# Design review: a minibinder against an archaeal SpoVT-AbrB domain-containing protein

## The starting design and how it sits

The starting design is a helical minibinder of 77 residues, and its target is a SpoVT-AbrB domain-containing protein from Archaea. All structures and outcomes here are computed predictions, not laboratory measurements.

Target: MKEMKCPVCNKGKLEKKKVKEYMFGIYLGEFPAEICNSCNESFIDSINMKKIEKIAKQKGIWGLEMKTKIARTGNSLAVRIPKRIVDFLNLKEGESAYIHPEENKLVVETVKNQ

Starting design: QKFPFNNYPLLPHQRLIVRKILYKVQALEEIREKFESEEELVEKQIEAVNKIQEEYKDDIDDDMLAYIKEVKEIIRQ

The predicted pose of the binder on its target:
């Protein structure tokens, strides 16, 4: 069986493995994939890509992201939460939130009154 | 080295689409001996990119479009 050269790094070879796929931390399933043994980049064939796309769309998370800019509000900075994300997470005005950094990310954790 | 995409702010679903594009381009490269010329291989690779680009046209923003244009430029080199 001929192993494909990695199109990203052009050094490693793609090896067949099964991988668990996530989007925004939401589990989409386990799929056959090919992973570069040098740079670890992952590739999924067209058949499995269509399965992942269908599942992500059924869960409402396909394209559930928006590029936005940090803005100034008075003496502080703000980022607007897009309506689709508000709706997906069922965020409400007045809810408590904890904000902390994680590498290059700003993490906002909401506390739900359950 | 060949098709790096870390320099582009691609969204999660866009990264999946780009990986599909790069896989198809490389798969054609792996069977290059089945084409009559280098020009024919390039033509088929560009055709494949265009087909995927049209398939996901609603998912492509300006940053992803710029990346796809760079991929096509690299293929034509």
């Amino acid at each position: 069986m001929k192993e494909m050269k990695c199109p990203v790094c052009n050094k490693g070879k793609l090896e067949k493995k099964k991988v668990k796929e996530y989007m925004f931390g939401i589990y989409l399933g386990e799929f056959p994939a090919e992973i570069c043994n040098s740079c670890n980049e992952s590739f999924i064939d067209s058949i499995n890509m269509k399965k992942i796309e269908k599942i992500a769309k059924q869960k409402g998370i396909w394209g559930l992201e928006m590029k936005t800019k940090i803005a100034r509000t008075g003496n502080s900075l703000a980022v607007r939460i897009p309506k689709r994300i508000v709706d997906f997470l069922n965020l409400k005005e007045g809810e408590s939130a904890y904000i902390h950094p994680e590498e290059n990310k700003l993490v906002v954790e909401t506390v739900k009154n359950q | 080295q060949k098709f790096p995409f870390n320099n582009y702010p691609l969204l999660p679903h866009q990264r999946l689409i780009v990986r599909k594009i790069l896989y198809k381009v490389q798969a054609l490269e792996e069977i290059r001996e089945k084409f009559e010329s280098e020009e024919e291989l390039v033509e088929k690779q560009i055709e494949a990119v265009n087909k995927i680009q049209e398939e996901y046209k609603d998912d492509i923003d300006d940053d992803m479009l710029a990346y796809i244009k760079e991929v096509k430029e690299i293929i034509r080199q």

The binder's N-terminal loop forms backbone hydrogen bonds with target Pro7 and Val8. Along helix 1, binder His13 and Ile17 meet target Trp62, Arg19 pairs with target Glu41, and Tyr23 rests against target Met4 and Phe43. Helix 2 also reaches target Trp62, while binder Asp61 and Asp63 form salt bridges with target Lys67.

Each variant is built on the running best, initially this design.

## Helix 1 and the acidic residues beyond it

The binder with L22A is predicted to underperform the running best. Alanine still touches target Pro7, but binder Lys2 and Phe3 lose their backbone hydrogen bonds to target Val8 and Pro7. Leucine may help seat the neighboring loop.

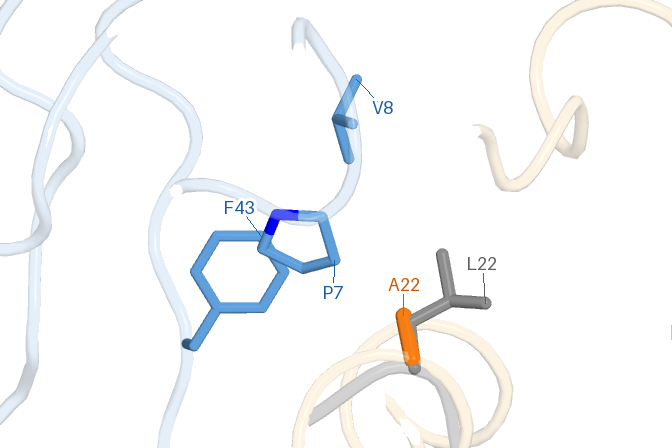
L22A near target Pro7, Val8 and Phe43, with the old side chain gray, the new one orange and target residues blue. These views use one predicted model apiece and draw its polar contacts as dashes; the discussion ignores those that don't recur across predictions.

R15D leaves predicted binding on par with the running best, and is not kept. Neither side chain makes a lasting target contact, which probably explains why reversing the charge is tolerated.

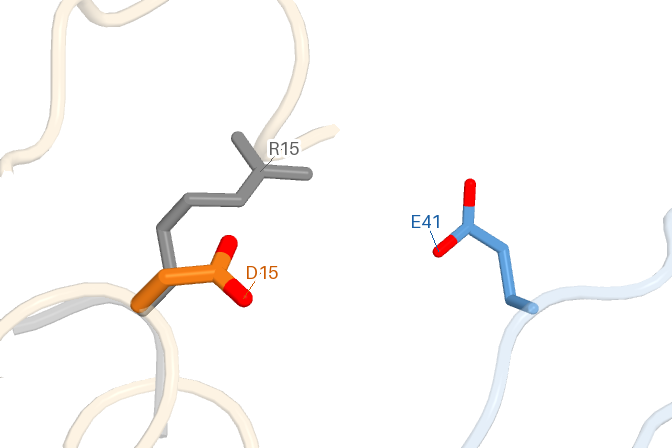
R15D beside target Glu41.

Set against the running best, Q26R/E30V/D59N is modelled as weaker. Binder Arg26 gains a hydrogen bond to the backbone of target Lys5, but Val30 gives up its own, along with a salt bridge to target Lys2. In helix 2, Asn59 only grazes target Trp62, to which aspartate hydrogen-bonds. These polar losses may outweigh the gain.

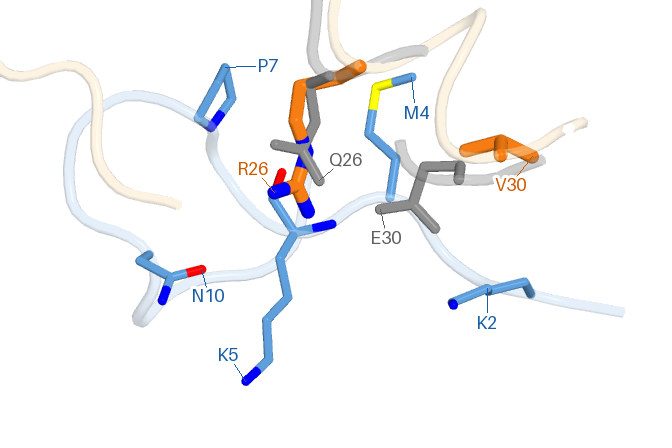
Q26R/E30V with target Lys2, Met4, Lys5 and Pro7.

Judged against the running best, Q14M/K20M/D61L confers greatly diminished predicted binding. Binder position 14 stays peripheral and Met20 adds contact with target Met49, but Leu61 cannot keep the salt bridge to target Lys67. The N-terminal backbone bonds also disappear. No single change can be blamed.

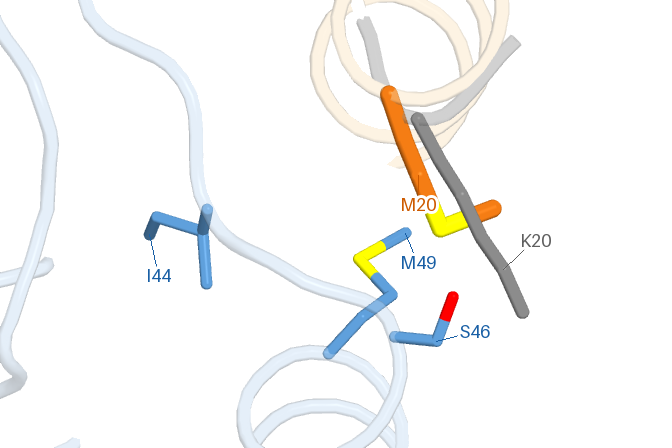
K20M with target Ile44, Ser46 and Met49.

After L22I/Q26W/E55I, the binder is expected to show a large loss in affinity relative to the running best. Ile22 retains target Pro7, while Ile55 loses a marginal contact with target Lys50. Trp26 reaches target Leu14 and bonds to the target's Lys5 backbone, as binder Glu30 loses that bond and Tyr23 leaves target Met4. The bulky indole may displace its neighbors.

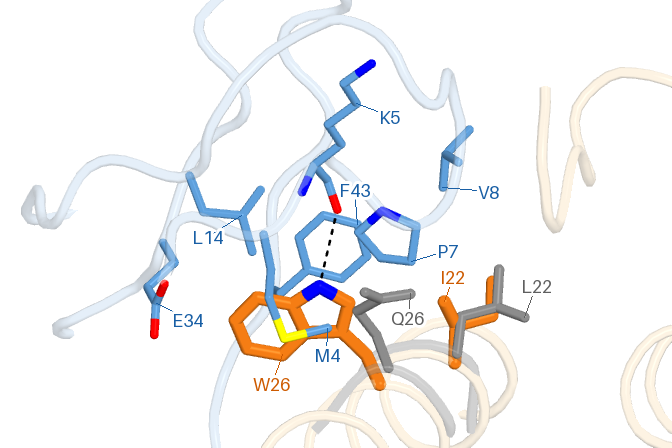
L22I/Q26W with target Met4, Lys5, Pro7 and Leu14.

When it comes to P9D/Y23I/Q26Y, predicted binding gets much worse. Asp9 preserves a backbone bond to target Lys67, and Tyr26 replaces binder Glu30 in bonding to target Lys5. Ile23 merely brushes the target, giving up tyrosine's packing on target Met4, Leu14 and Phe43 and its hydrogen bond to target Glu34. Losing that ring is a plausible cause, though not an isolated one.

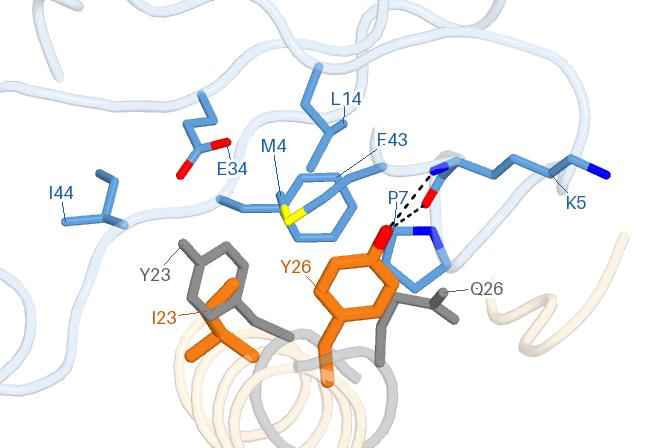
Y23I/Q26Y with target Met4, Lys5, Glu34 and Phe43.

The binder with I17R/R19G/D61E is computed to fall short of the running best. Arg17 scarcely touches target Trp62, against which isoleucine packs. Gly19 surrenders the salt bridge to target Glu41, although binder Arg15 takes it up. Glu61 trades pairing with target Lys67 for a potentially repulsive approach to target Glu65, and the N-terminal backbone bonds are lost.

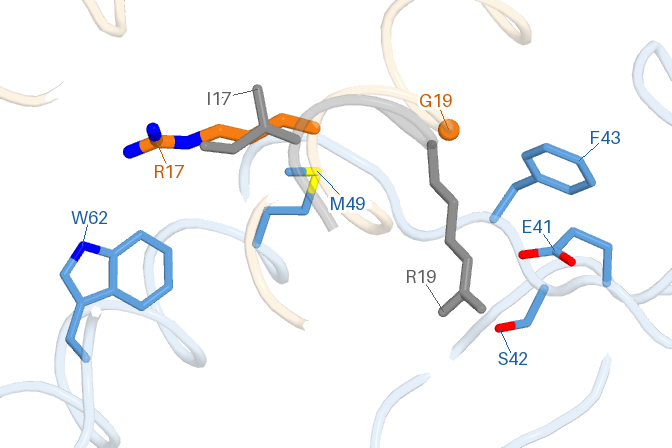
I17R/R19G with target Glu41, Phe43, Met49 and Trp62.

## The N-terminal loop

With K2L, the modelled binder is likely looser than the running best. Leucine lies against target Cys9 and Asn10, but the backbone hydrogen bond to target Val8 is gone.

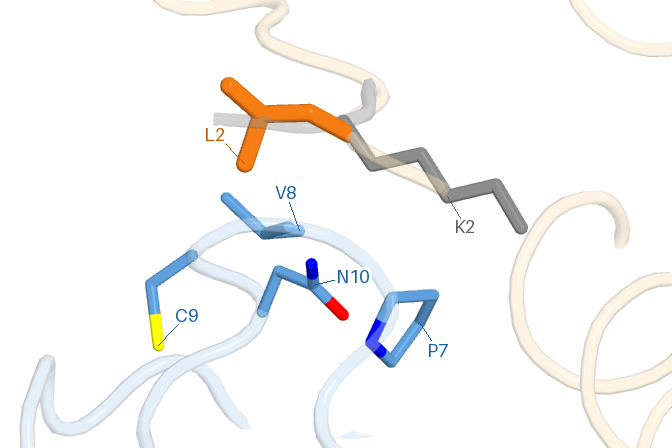
K2L beside target Val8, Cys9 and Asn10.

K2Y and the running best come out about equivalent in predicted binding, so the starting design stays. Tyrosine also loses the backbone bond, yet packs against target Val8 as well as Cys9 and Asn10. Its broader surface may compensate where leucine's does not.

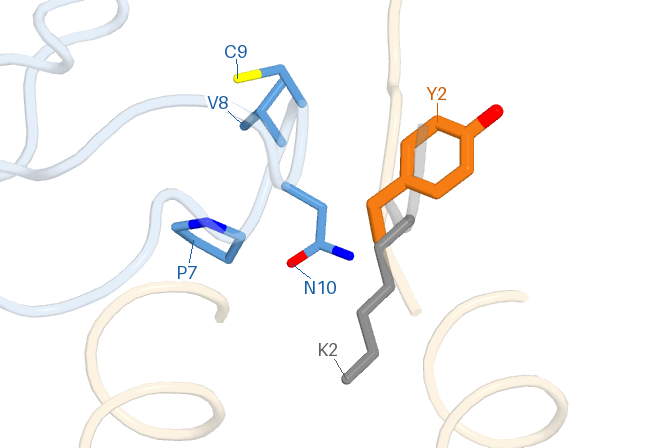
K2Y beside target Val8, Cys9 and Asn10.

## Helix 1 away from the contact face

Compared with the running best, I21L confers improved predicted binding and is carried forward. Neither residue contacts the target steadily, but binder Arg19, Lys20 and Tyr23 gain packing on target Ser42, Met49 and Ile44, respectively. Leucine suits a helix better than β-branched isoleucine and may help this segment settle against the target.

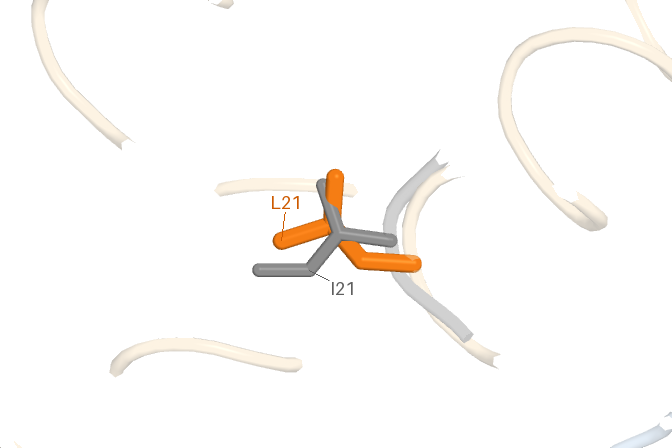
I21L, with no target residue near enough to draw.

After K34E, the binder is expected to show rough parity in affinity with the running best, and the change is dropped. Neither residue engages the target, so charge here appears to matter little.

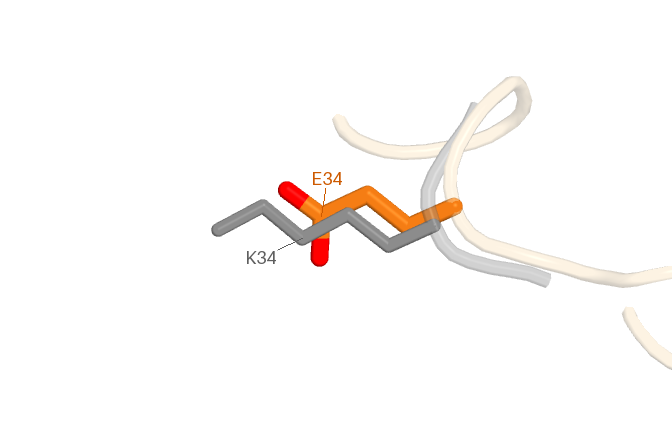
K34E, with no target residue near enough to draw.

## The contact face of helix 1 and the preceding loop

With F5K/P12Q/K20Y, predicted binding gets better, and this variant becomes the running best. Lys5 keeps its position's packing and adds a salt bridge to target Glu41. Gln12 hydrogen-bonds to the backbone of target Phe24 and, through its own backbone, to target Glu65. Tyr20 spreads across target Asp45, Ser46 and Met49. Binder His13 and Leu16 also pack more widely, although Tyr23 loses its hydrogen bond to target Glu34. The credit belongs to the combination.

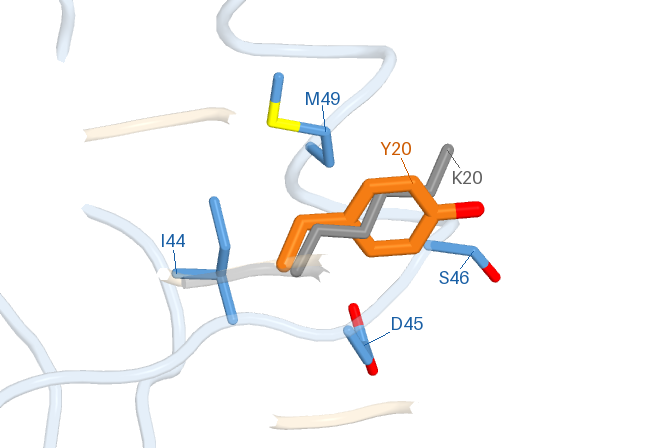
K20Y against target Asp45, Ser46 and Met49.

The binder with L16T is predicted to roughly match the running best, which keeps leucine. Threonine retains target Met49 but loses target Ile44, Ile52 and Trp62. The contacts do not explain why shedding this hydrophobic packing is tolerated.

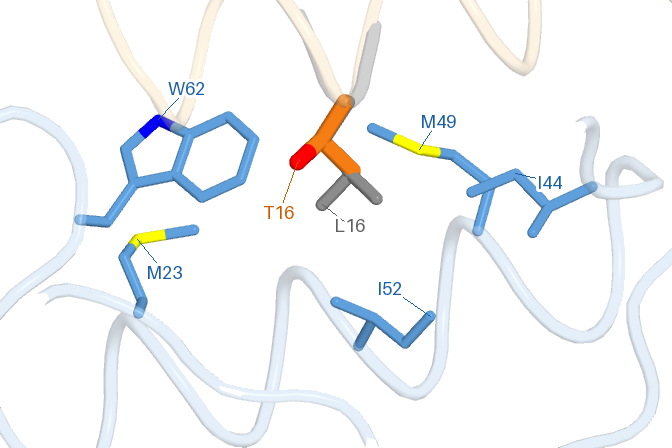
L16T among target Ile44, Met49, Ile52 and Trp62.

L16I/Y20R/D61I leaves the binder much looser than the running best in the prediction. No reliable pose emerges, so its contacts are unknown. The changes replace a well-packed leucine, the ring lying on target Met49 and an acid paired with target Lys67, any of which could contribute.

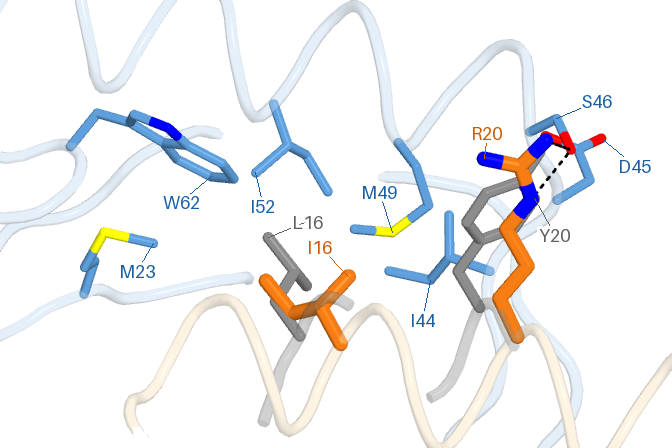
L16I/Y20R with target Ile44, Asp45, Met49 and Trp62.

Versus the running best, Y20F is modelled as about equivalent and is not adopted. Phenylalanine covers the same target residues, Asp45, Ser46 and Met49, suggesting that the hydroxyl is dispensable.

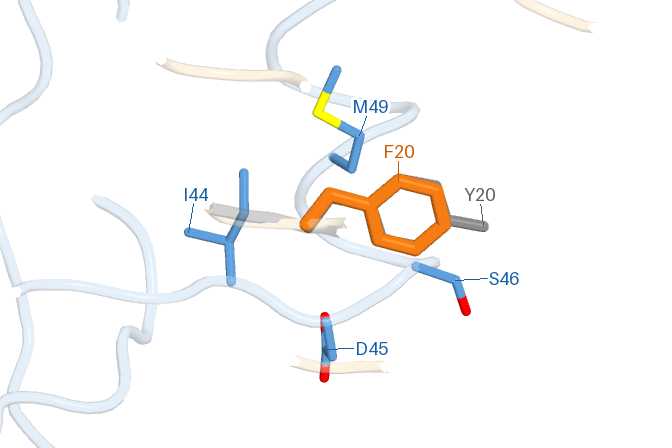
Y20F against target Asp45, Ser46 and Met49.

Judged against the running best, Y20H confers essentially no change in predicted binding, so tyrosine stays. Histidine keeps target Ser46 and Met49, exchanging contact with target Asp45 for a hydrogen bond to the target's Ile44 backbone. Binder Lys5 loses its salt bridge, which may be either nonessential or compensated.

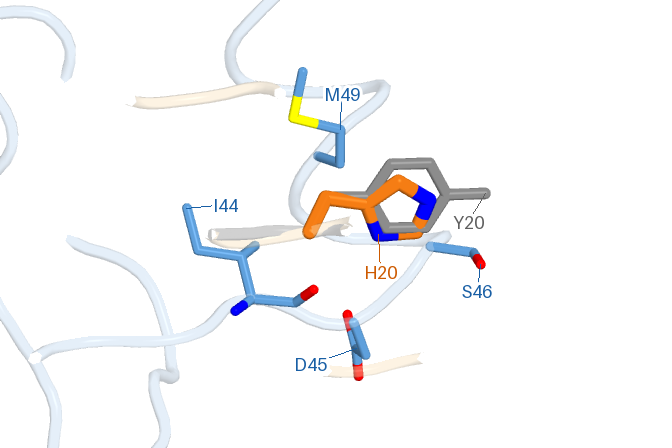
Y20H with target Ile44, Ser46 and Met49.

After F3L/L22V/Y23V, expected affinity falls far below that of the running best. Leu3 loses the backbone bond to target Pro7, although Val22 gains contact there. Val23 keeps target Phe43 and Ile44 but no longer reaches target Met4, Glu34 or Asp45, and binder Lys5 leaves target Glu41. Smaller side chains probably underfill this surface.

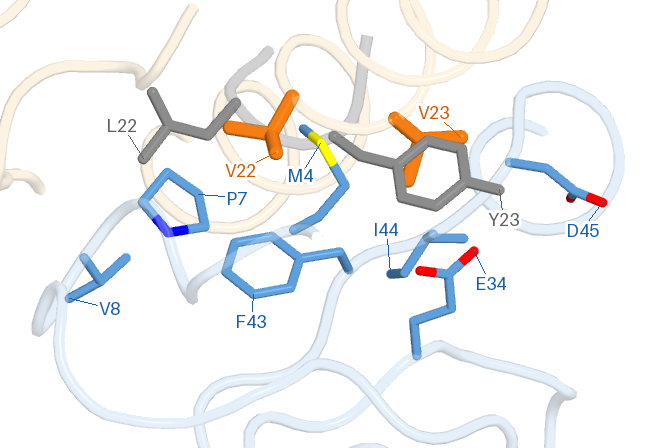
L22V/Y23V with target Met4, Pro7, Glu34 and Phe43.

## The interface as a whole

The overall best design carries F5K/P12Q/K20Y/I21L and is predicted to bind far better than the start, with a confidently modelled interface.

Final design: QKFPKNNYPLLQHQRLIVRYLLYKVQALEEIREKFESEEELVEKQIEAVNKIQEEYKDDIDDDMLAYIKEVKEIIRQ

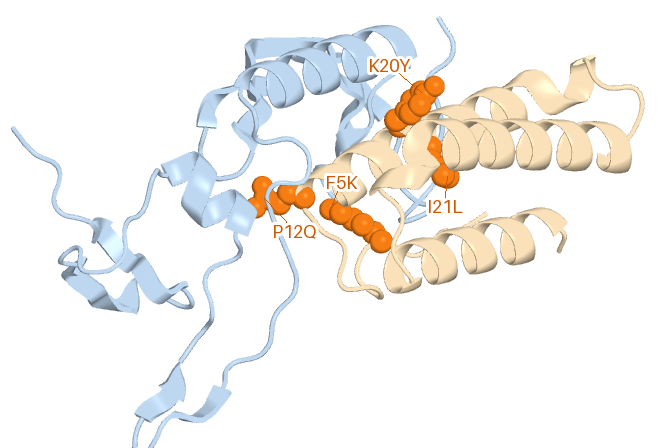
The final complex, with the target pale blue, the binder pale orange and side chains that differ from the start as orange spheres.

The predictions favor a helix that lays aromatic rings along the target's Phe43 to Met49 stretch: tyrosine at binder position 23, and tyrosine, phenylalanine or histidine at 20. Leucine is preferred to isoleucine at 21 and to alanine at 22, apparently for positioning neighbors. Binder Lys5 and Gln12 add polar contacts, though their benefit appears only together with Tyr20.

Around that helix, the favored design keeps Phe3's backbone bonded to target Pro7, surrounds target Trp62 with binder His13, Ile17, Tyr56 and Asp59, and offers aspartates at 61 and 63 to target Lys67. Binder positions 15 and 34 tolerate charge reversal, 16 accepts threonine, and 2 accepts tyrosine better than leucine.

The predictions argue against small branched residues at binder position 23, bulkier replacements for Gln26, and replacing Asp61. Each of these cautions rests on combined changes, but every variant containing one is predicted to bind more weakly.